# Tuning an antibody against a bacterial transposase, loop by loop

An arginine on one of the target's helices is where our starting antibody crowds in: the light chain meets it with a salt bridge, a backbone hydrogen bond and nonpolar contacts. The target is a bacterial IS200/IS605 family transposase, possibly just one domain of it, and the binder is an antibody Fv.

Target sequence: MSDAVYSEINTHITWHTKASLPMISERIESRLYHYLTHKILETPGARLHAIGGINTHIHIATSLTPDILCSDWIGKLKGGSAYYINHEVQPKGLQWQRGYGIVSFGTKDLPWVVEYIKNQ

Starting design: VH: QVQLVESGGGLVKPGGSLRLSCAASGFTFSKYGMTWIRQAPGQGLEWVSYISEVGVTIYYADSVKGRFTISRDNAKNSLFLQMNSLRVEDTAVYYCARDSFKVPMDVWGQGTTVTVSS VL: DIQMTQSPSSLSASVGDRVTITCRASQSVSNYLNWYQQKPGKAPKLLIYAAKKLQSGVPSRFSGSGSGTDFTLTISSLQPEDFATYYCQQDDDLSAVTFGQGTRLEIK

Predicted starting complex, target first:
Amino acid sequence: MSDAVYSEINTHITWHTKASLPMISERIESRLYHYLTHKILETPGARLHAIGGINTHIHIATSLTPDILCSDWIGKLKGGSAYYINHEVQPKGLQWQRGYGIVSFGTKDLPWVVEYIKNQ
Amino acid sequence: QVQLVESGGGLVKPGGSLRLSCAASGFTFSKYGMTWIRQAPGQGLEWVSYISEVGVTIYYADSVKGRFTISRDNAKNSLFLQMNSLRVEDTAVYYCARDSFKVPMDVWGQGTTVTVSS
Amino acid sequence: DIQMTQSPSSLSASVGDRVTITCRASQSVSNYLNWYQQKPGKAPKLLIYAAKKLQSGVPSRFSGSGSGTDFTLTISSLQPEDFATYYCQQDDDLSAVTFGQGTRLEIK
């Protein structure tokens, strides 16, 4: 018999443009958010709660199942989004700084984290 | 089989409010973004508002910002448009349409009529 | 906002004619340009997306061309059911989507 797994993993993820340059215009932002939303929703075990940011960085709130390799998954989101923007929206329009931030939070804090992200 | 059905239109005086609904069936509603589009009598199409698949991204046309609120309830397969401070210029047939990353506005409802008149 | 201007505003044509309708954007929209058909009393129907991609179930006599600012919808051999109003629409900026004013295609 397989054991039941209870997991409650909520993450606040952020990453920046190269050298924090203001590359994310309103036009790029709308297409970037559209791409990232699409890719996160395709990921089995991921739920999207919020996406936001300003012209230098992005914030994402998600709930993840334990089997997701965060570094690998975030790397694919970052790489894929830059490729999409540069090939479909604006050549040389987007480059990410290497690295990312990720912080876990309890489910009781979810509304607060979502509000924080939407006010960015 | 894929279907969108708008409801909630009617006659309302300027300054009044209406709430439109769009019921979705035949597809996984939460996998699609949703859009409201309107068409005034004898006029062309005007985009009104967009809401992403889980409601985390919302956009409004300038003509409706601050007066209209788009929302969705994915558990009920329903999209909504709360329209406040209605003006005569808001008189139109209101359509909902589904949206995806690959194919925009590929399925439309039949529309619901909103008339704003003294 | 990106203004979309269609030409002509209306035209008359006969069954079997080749028809072209143009759409001009006030700034580049890349390939984010879609075409819709609307018959009286009916909702619009998607014909072409991404400037050139034919939507499933749309007859091959419809085609789209162009990129950037200048786009064309072509009907290679007009059929009786093609008399309708046609709209272009950009979704380059998802925060400010806009439609052309429409082109009414009538029976000559």
């Amino acid at each position: 018999m397989s054991d039941a797994v209870y997991s409650e993993i909520n993450t606040h993820i952020t990453w920046h443009t190269k050298a924090s340059l203001p590359m994310i215009s309103e036009r790029i932002e709308s297409r970037l958010y559209h791409y990232l939303t699409h890719k996160i929703l395709e990921t089995p075990g991921a739920r999207l709660h919020a996406i936001g940011g300003i012209n230098t960085h992005i914030h994402i709130a998600t709930s993840l199942t334990p089997d997701i390799l965060c570094s690998d998954w975030i790397g694919k989101l970052k790489g894929g989004s830059a490729y999409y923007i540069n090939h479909e929206v604006q050549p040389k329009g987007l480059q990410w700084q290497r690295g990312y931030g990720i912080v876990s939070f309890g489910t009781k804090d979810l509304p607060w984290v979502v509000e924080y992200i939407k006010n960015q | 089989q894929v279907q969108l059905v708008e409801s909630g239109g009617g006659l309302v005086k300027p300054g009044g409010s209406l709430r439109l609904s769009c019921a979705a069936s035949g597809f996984t509603f939460s996998k699609y973004g949703m859009t409201w589009i309107r068409q005034a009598p004898g006029q062309g199409l005007e985009w009104v508002s967009y809401i992403s698949e889980v409601g985390v991204t919302i956009y409004y046309a300038d003509s409706v910002k601050g007066r209209f609120t788009i929302s969705r309830d994915n558990a009920k397969n329903s999209l909504f448009l709360q329209m406040n401070s209605l003006r005569v210029e808001d008189t139109a047939v209101y359509y909902c349409a589904r949206d995806s990353f690959k194919v925009p506005m590929d399925v439309w409802g039949q529309g619901t009529t909103v008339t704003v008149s003294s | 906002d990106i203004q979309m201007t269609q030409s002509p505003s209306s035209l008359s044509a006969s069954v079997g004619d080749r028809v072209t309708i143009t759409c001009r954007a006030s700034q580049s929209v890349s390939n984010y340009l879609n075409w819709y058909q609307q018959k009286p009393g009916k909702a619009p129907k998607l014909l072409i997306y991404a400037a050139k991609k034919l939507q499933s179930g749309v007859p091959s006599r419809f085609s789209g061309s162009g990129s950037g600012t200048d786009f064309t919808l072509t009907i290679s051999s007009l059929q009786p059911e093609d008399f309708a109003t046609y709209y272009c629409q950009q979704d380059d900026d998802l925060s400010a989507v806009t439609f052309g004013q429409g082109t009414r295609l009538e029976i000559k």

Every structure and every change in binding described here comes from computation, not from experiment. Residues are numbered sequentially along each chain, and binder residues are labelled heavy or light.

The arginine is target R31, and its salt-bridge partner is light D91. Heavy CDR-H3 lies against helical target residues H34, Y35, H38 and Y84, while CDR-H2 reaches the strand from L48 to I51. Each variant is built on, and compared with, the best design so far, which we call the working design.

## Variant 1: heavy Y59G

Heavy Y59, in CDR-H2, rests against target S30. Glycine removes its side chain entirely.

Predicted binding is sharply reduced, and the complex can no longer be modelled reliably. The ring probably supplies useful surface against the helix, and glycine may also loosen the binder's backbone.

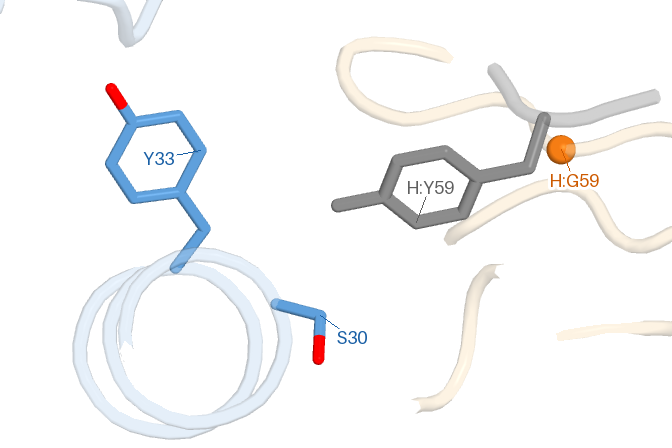
Heavy Y59G near target S30 and Y33, with the old side chain in gray, the new one in orange and target residues in blue. Only one of the repeated predictions is pictured each time, with dashes for its possible hydrogen bonds; the text follows the consensus of the predictions, so the two can differ.

## Variant 2: light D92F

Light D92, in CDR-L3, lies against target R27 and forms a salt bridge with it. Phenylalanine trades that charge for an aromatic ring.

This variant outperforms the start in silico and becomes the working design. Light F92 keeps contact with R27 and also reaches target V89, while light Q27 and the backbone of light S28 gain hydrogen bonds to R27. An exposed salt bridge often contributes little because water competes for both charges, so covering nonpolar surface while other groups satisfy the arginine is plausibly the better bargain.

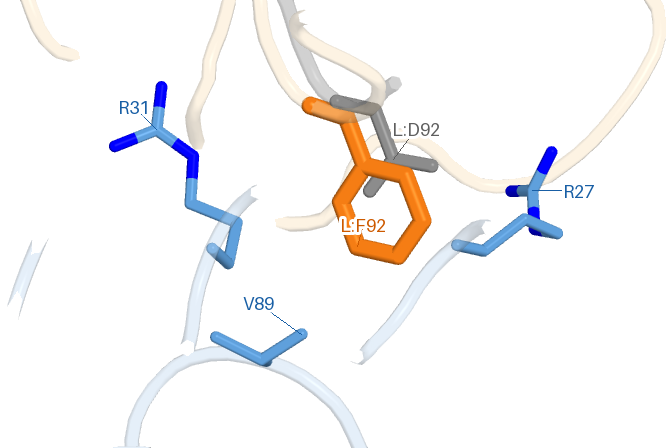
Light D92F with target R27, R31 and V89.

## Variant 3: heavy V56D, Y59N and D99Y; light F92H

Heavy V56 sits against target L48, H49 and A50, heavy Y59 meets S30, and heavy D99 grazes H34. Light F92 spans R27 and V89.

The variant badly underperforms in silico, with no trustworthy binding geometry. Placing a charge against the largely nonpolar strand could be costly, as could losing the Y59 ring again, but the effects cannot be separated.

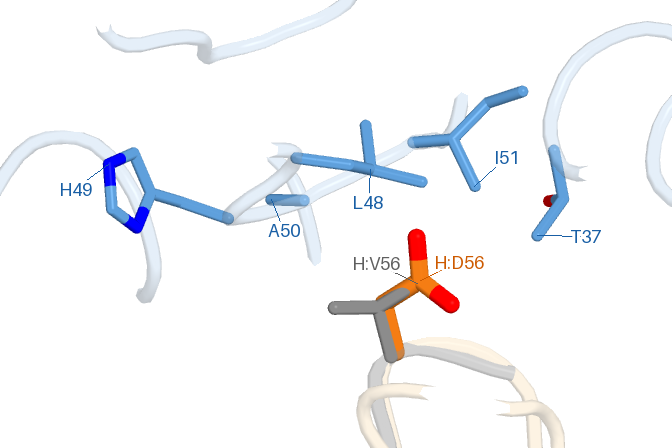
Heavy V56D overlaid on the earlier design's pose, beside target T37 and L48 to I51.

## Variant 4: light S30T

In the working design, light S30 of CDR-L1 hydrogen-bonds to the backbone of target E88. Threonine keeps the hydroxyl and adds a methyl group.

Predicted binding is essentially unchanged, so the mutation is not kept. Light T30 preserves the bond and touches V89, but light Y32 loses its V89 contact and light S28 its bond to R27. The gains and losses may simply cancel.

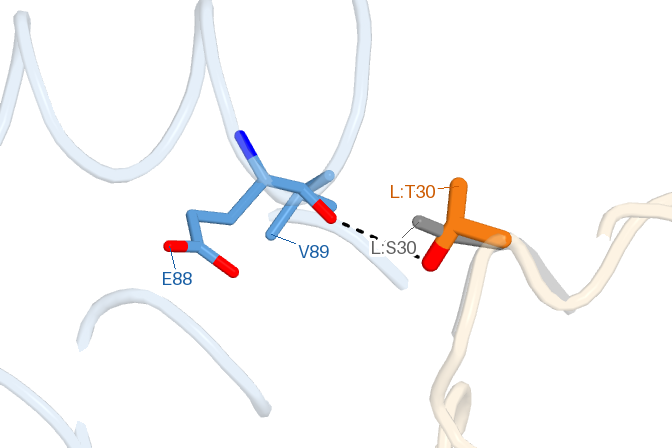
Light S30T beside target E88 and V89.

## Variant 5: heavy V54I, S100L and F101S; light L94H

Heavy V54 brushes target L41 and L48, and heavy S100 brushes H34. Heavy F101 nestles among H34, Y35, H38 and Y84. Light L94 lies along target S30, R31 and H34, with its backbone hydrogen-bonded to S30.

Predicted binding falls steeply, and the antibody's placement becomes uncertain. Serine cannot fill the space of a phenyl ring and histidine is more polar than leucine, so either could contribute.

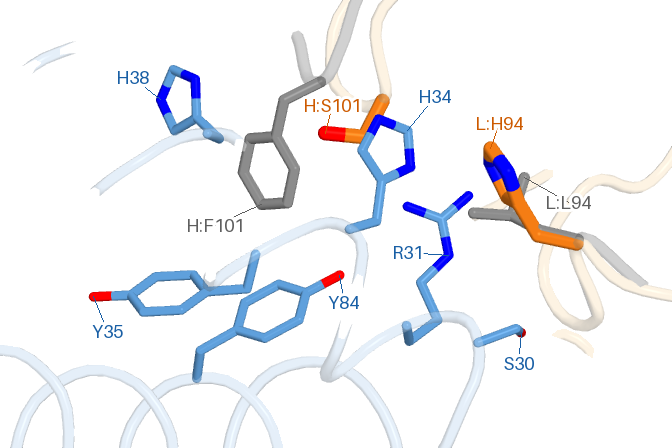
Heavy F101S and light L94H overlaid on the earlier pose, with target S30, R31, H34, Y35, H38 and Y84.

## Variant 6: heavy Y50N and E53P; light D93S and L94K

Heavy Y50 only just reaches target H34, and heavy E53 leans on L41. Light D93 skims E26 and S30, next to light L94 on the R31 helix.

The result is a large reduction in predicted binding, without a dependable model. Lysine would bring positive charge close to R31, and proline could reshape CDR-H2, though neither is tested alone.

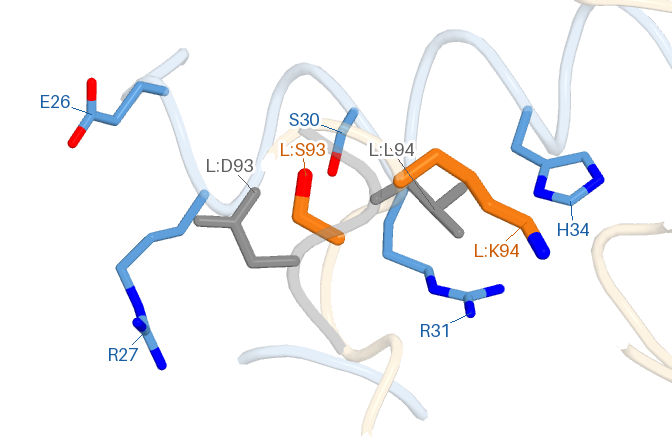
Light L94K and D93S overlaid on the earlier pose, near target E26, R27, S30, R31 and H34.

## Variant 7: light Y32F

Light Y32 contacts target R31 and V89 and hydrogen-bonds to Y84. Phenylalanine removes only the hydroxyl.

Predicted binding holds about level, and the working design keeps its tyrosine. Light F32 still meets R31 and V89 and adds E88. The bond to Y84 appears dispensable when the ring stays.

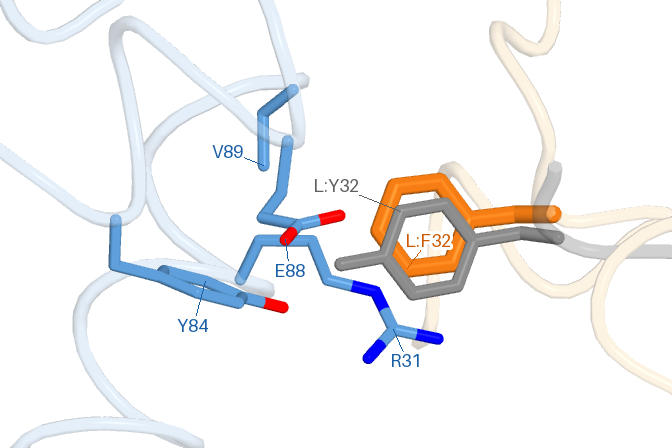
Light Y32F among target R31, Y84, E88 and V89.

## Variant 8: light Y32G

Glycine now replaces the same tyrosine, taking away both the bond to target Y84 and the ring against R31 and V89.

This time the variant underperforms heavily in silico and has no reliable pose. Read alongside variant 7, that suggests the ring matters far more than the hydroxyl, probably by covering valine and the flank of the arginine.

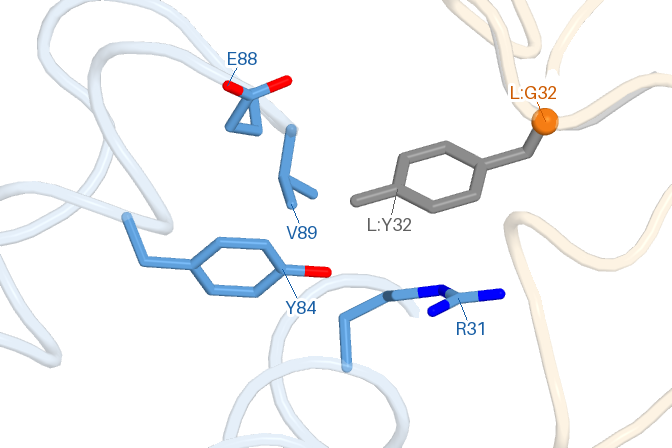
Light Y32G overlaid on the earlier pose, facing target R31, Y84, E88 and V89.

## Variant 9: heavy V54D; light S30D, F92L and S95D

Heavy V54 lies at the edge of target L41 and L48. Light S30 bonds to the E88 backbone, light F92 covers R27 and V89, and light S95 grazes target S30.

Predicted binding is greatly reduced, and no convincing complex emerges. The new aspartates would sit near leucines or near target glutamates such as E88, both potentially unfavorable settings. The loss of the F92 ring may add to this.

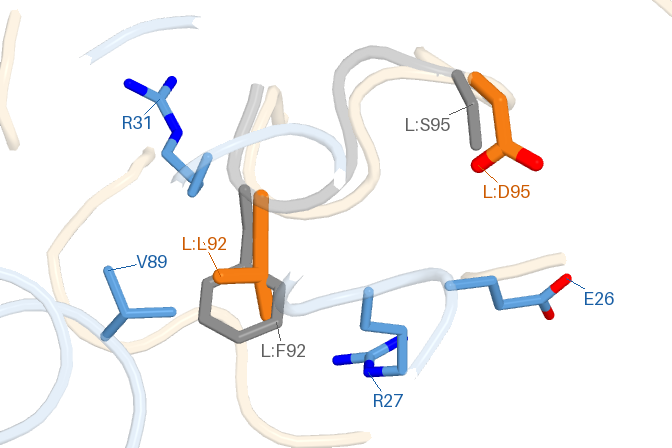
Light F92L and S95D overlaid on the earlier pose, with target E26, R27, R31 and V89.

## Variant 10: heavy Y59D and F101L; light S30R and F92W

Heavy Y59 contacts target S30, and heavy F101 occupies the H34, Y35, H38 and Y84 cluster. Light S30 bonds to the E88 backbone, and light F92 meets R27 and V89.

In silico, this combination underperforms by a wide margin and leaves the pose unresolved. Leucine is nonpolar but lacks the flat face that suits aromatic neighbors. Losing Y59 could also account for the drop, so this is no clean test of leucine.

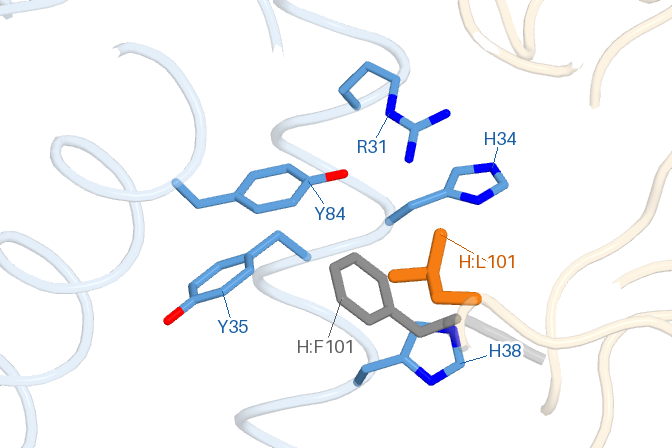
Heavy F101L among target R31, H34, Y35, H38 and Y84.

## Variant 11: light S95F

Light S95 makes only glancing contact with target S30. Phenylalanine puts a much larger side chain at this edge of CDR-L3.

Predicted binding drops dramatically, and the docking is uncertain. So faint a contact does not explain the loss. Perhaps the ring crowds the target or disturbs the loop carrying light D91, F92 and L94.

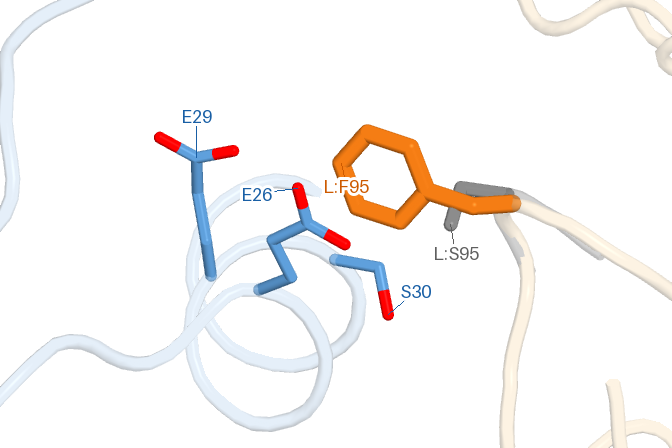
Light S95F near target E26, E29 and S30.

## Variant 12: heavy F101N and K102Q; light S28D and Y32D

Heavy F101 fills the aromatic cluster, with heavy K102 just reaching target H38. Light S28 bonds through its backbone to R27, and light Y32 contacts R31, V89 and Y84.

The variant falls far below the working design in silico, with no credible pose. Two well-placed rings give way to small polar groups, which probably leaves too little surface in contact.

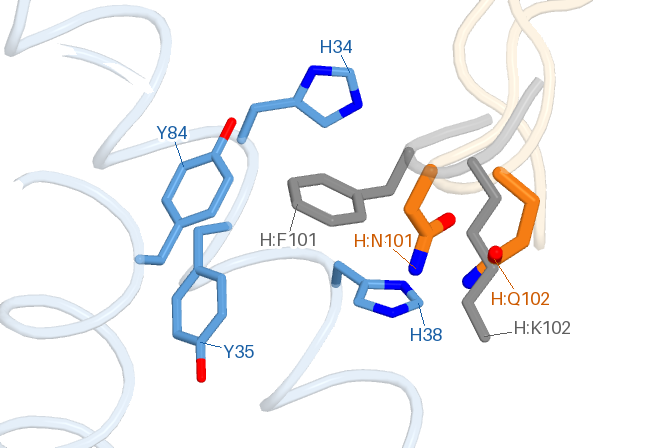
Heavy F101N and K102Q overlaid on the earlier pose, beside target H34, Y35, H38 and Y84.

## Variant 13: light S28I, Y32R, D93E and S95Y

Light S28 bonds to target R27, and light Y32 sits among R31, Y84 and V89. Light D93 skims E26 and S30, and light S95 skims S30.

Predicted binding is much reduced, and the model cannot settle on an arrangement. A new arginine might repel target R31, while tyrosine at light 95 repeats the bulk tried in variant 11. Either explanation is possible.

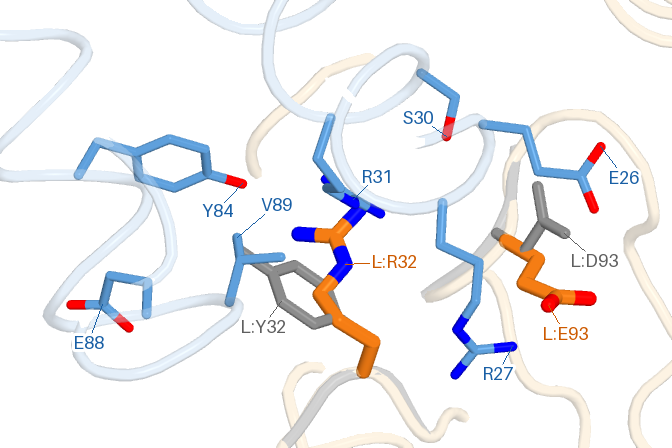
Light Y32R and D93E overlaid on the earlier pose, with target E26, R27, S30, R31, Y84, E88 and V89.

## Variant 14: heavy V56D and F101E; light Y32F and F92Y

Heavy V56 touches the target strand and heavy F101 the aromatic cluster. Light Y32 contacts R31, Y84 and V89, and light F92 contacts R27 and V89.

A severe loss of predicted binding follows, again without a reliable structure. Y32F was neutral alone and F92Y keeps a ring, so suspicion falls on the heavy-chain acids, which would have to shed water to occupy nonpolar contacts.

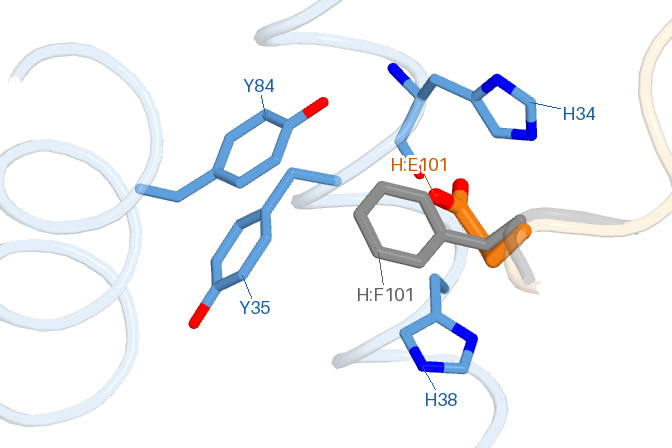
Heavy F101E overlaid on the earlier pose, among target H34, Y35, H38 and Y84.

## Variant 15: heavy T57I; light S30T, N31K and Y32F

Heavy T57 brushes target Y33 and I51. Light S30 bonds to the E88 backbone, light N31 has no consistent target contact, and light Y32 meets R31, Y84 and V89.

Predicted binding is improved, and all four mutations enter the working design. Heavy I57 settles against Y33 and I51, and heavy V54 gains contact with L41. Light K31 forms a salt bridge with E88, light T30 keeps the backbone bond, and light F32 touches R31, E88 and V89.

Since S30T and Y32F were each neutral alone, the added nonpolar contact and the new charge pair are the likeliest sources of the gain. Neither is isolated, and the mutations may cooperate.

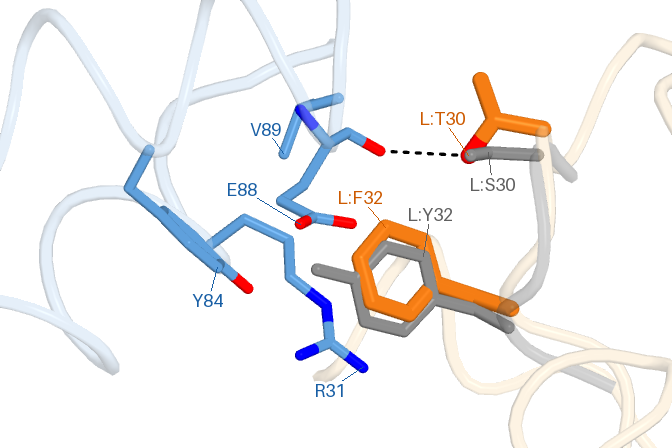
Light Y32F and S30T with target R31, Y84, E88 and V89.

## Variant 16: heavy Y50F and E53F; light F32M and L94Y

Heavy Y50 grazes target H34, and heavy E53 leans on L41. Light F32 contacts R31, E88 and V89, while light L94 lies along S30, R31 and H34.

The variant strongly underperforms in silico, although it still yields a modelled interface. Heavy F50 still grazes H34, and heavy F53 spreads across T37, H38 and L41. However, heavy V54 loses L41, light M32 loses V89, and light Y94 no longer rests against S30, though its backbone bond survives. The new surface apparently cannot offset a poorer fit elsewhere.

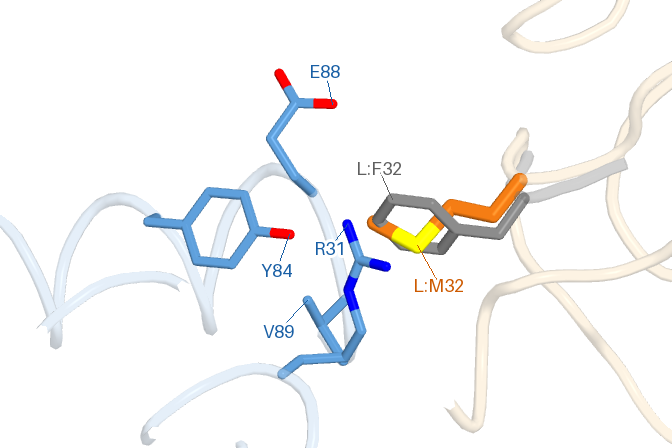
Light F32M beside target R31, Y84, E88 and V89.

## What this target wants from a binder

The best design overall is variant 15, carrying heavy T57I and light S30T, N31K, Y32F and D92F. Its predicted binding is far better than that of the start, and its interface is modelled with confidence.

Final design: VH: QVQLVESGGGLVKPGGSLRLSCAASGFTFSKYGMTWIRQAPGQGLEWVSYISEVGVIIYYADSVKGRFTISRDNAKNSLFLQMNSLRVEDTAVYYCARDSFKVPMDVWGQGTTVTVSS VL: DIQMTQSPSSLSASVGDRVTITCRASQSVTKFLNWYQQKPGKAPKLLIYAAKKLQSGVPSRFSGSGSGTDFTLTISSLQPEDFATYYCQQDFDLSAVTFGQGTRLEIK

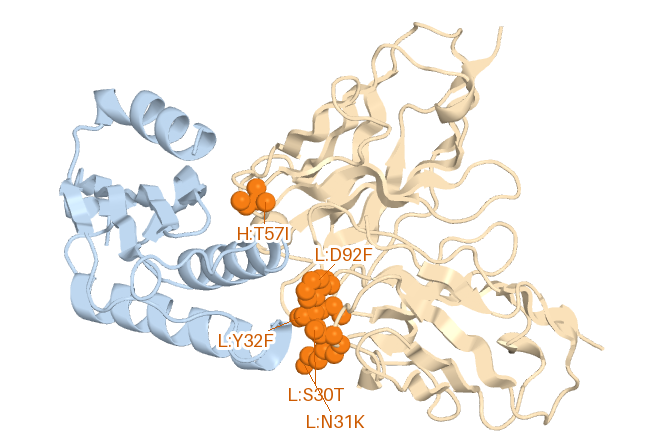
The whole final complex, with the target in pale blue, the binder in pale orange and side chains that differ from the start as orange spheres.

On the light chain, the predictions favor an aromatic ring at 32, against target R31 and V89, and phenylalanine over aspartate at 92, between R27 and V89. The best design also pairs light K31 with target E88 and keeps a small hydroxyl side chain at light 30. Light D91, never mutated, retains its salt bridge to R31, with light L94 alongside.

On the heavy chain, they favor keeping Y59 against target S30, F101 in the H34, Y35, H38 and Y84 cluster, and branched nonpolar side chains at 54, 56 and 57, facing L41, the strand and Y33. Evidence for these positions, apart from Y59, comes only from combined mutations, as it does for light K31 and L94.

The predictions argue against stripping the rings from heavy 59 or light 32, adding bulk at light 95 and, more tentatively, putting acids on the nonpolar contacts. Overall, they favor well-fitted rings and aliphatic side chains, with charges placed where the target offers a partner.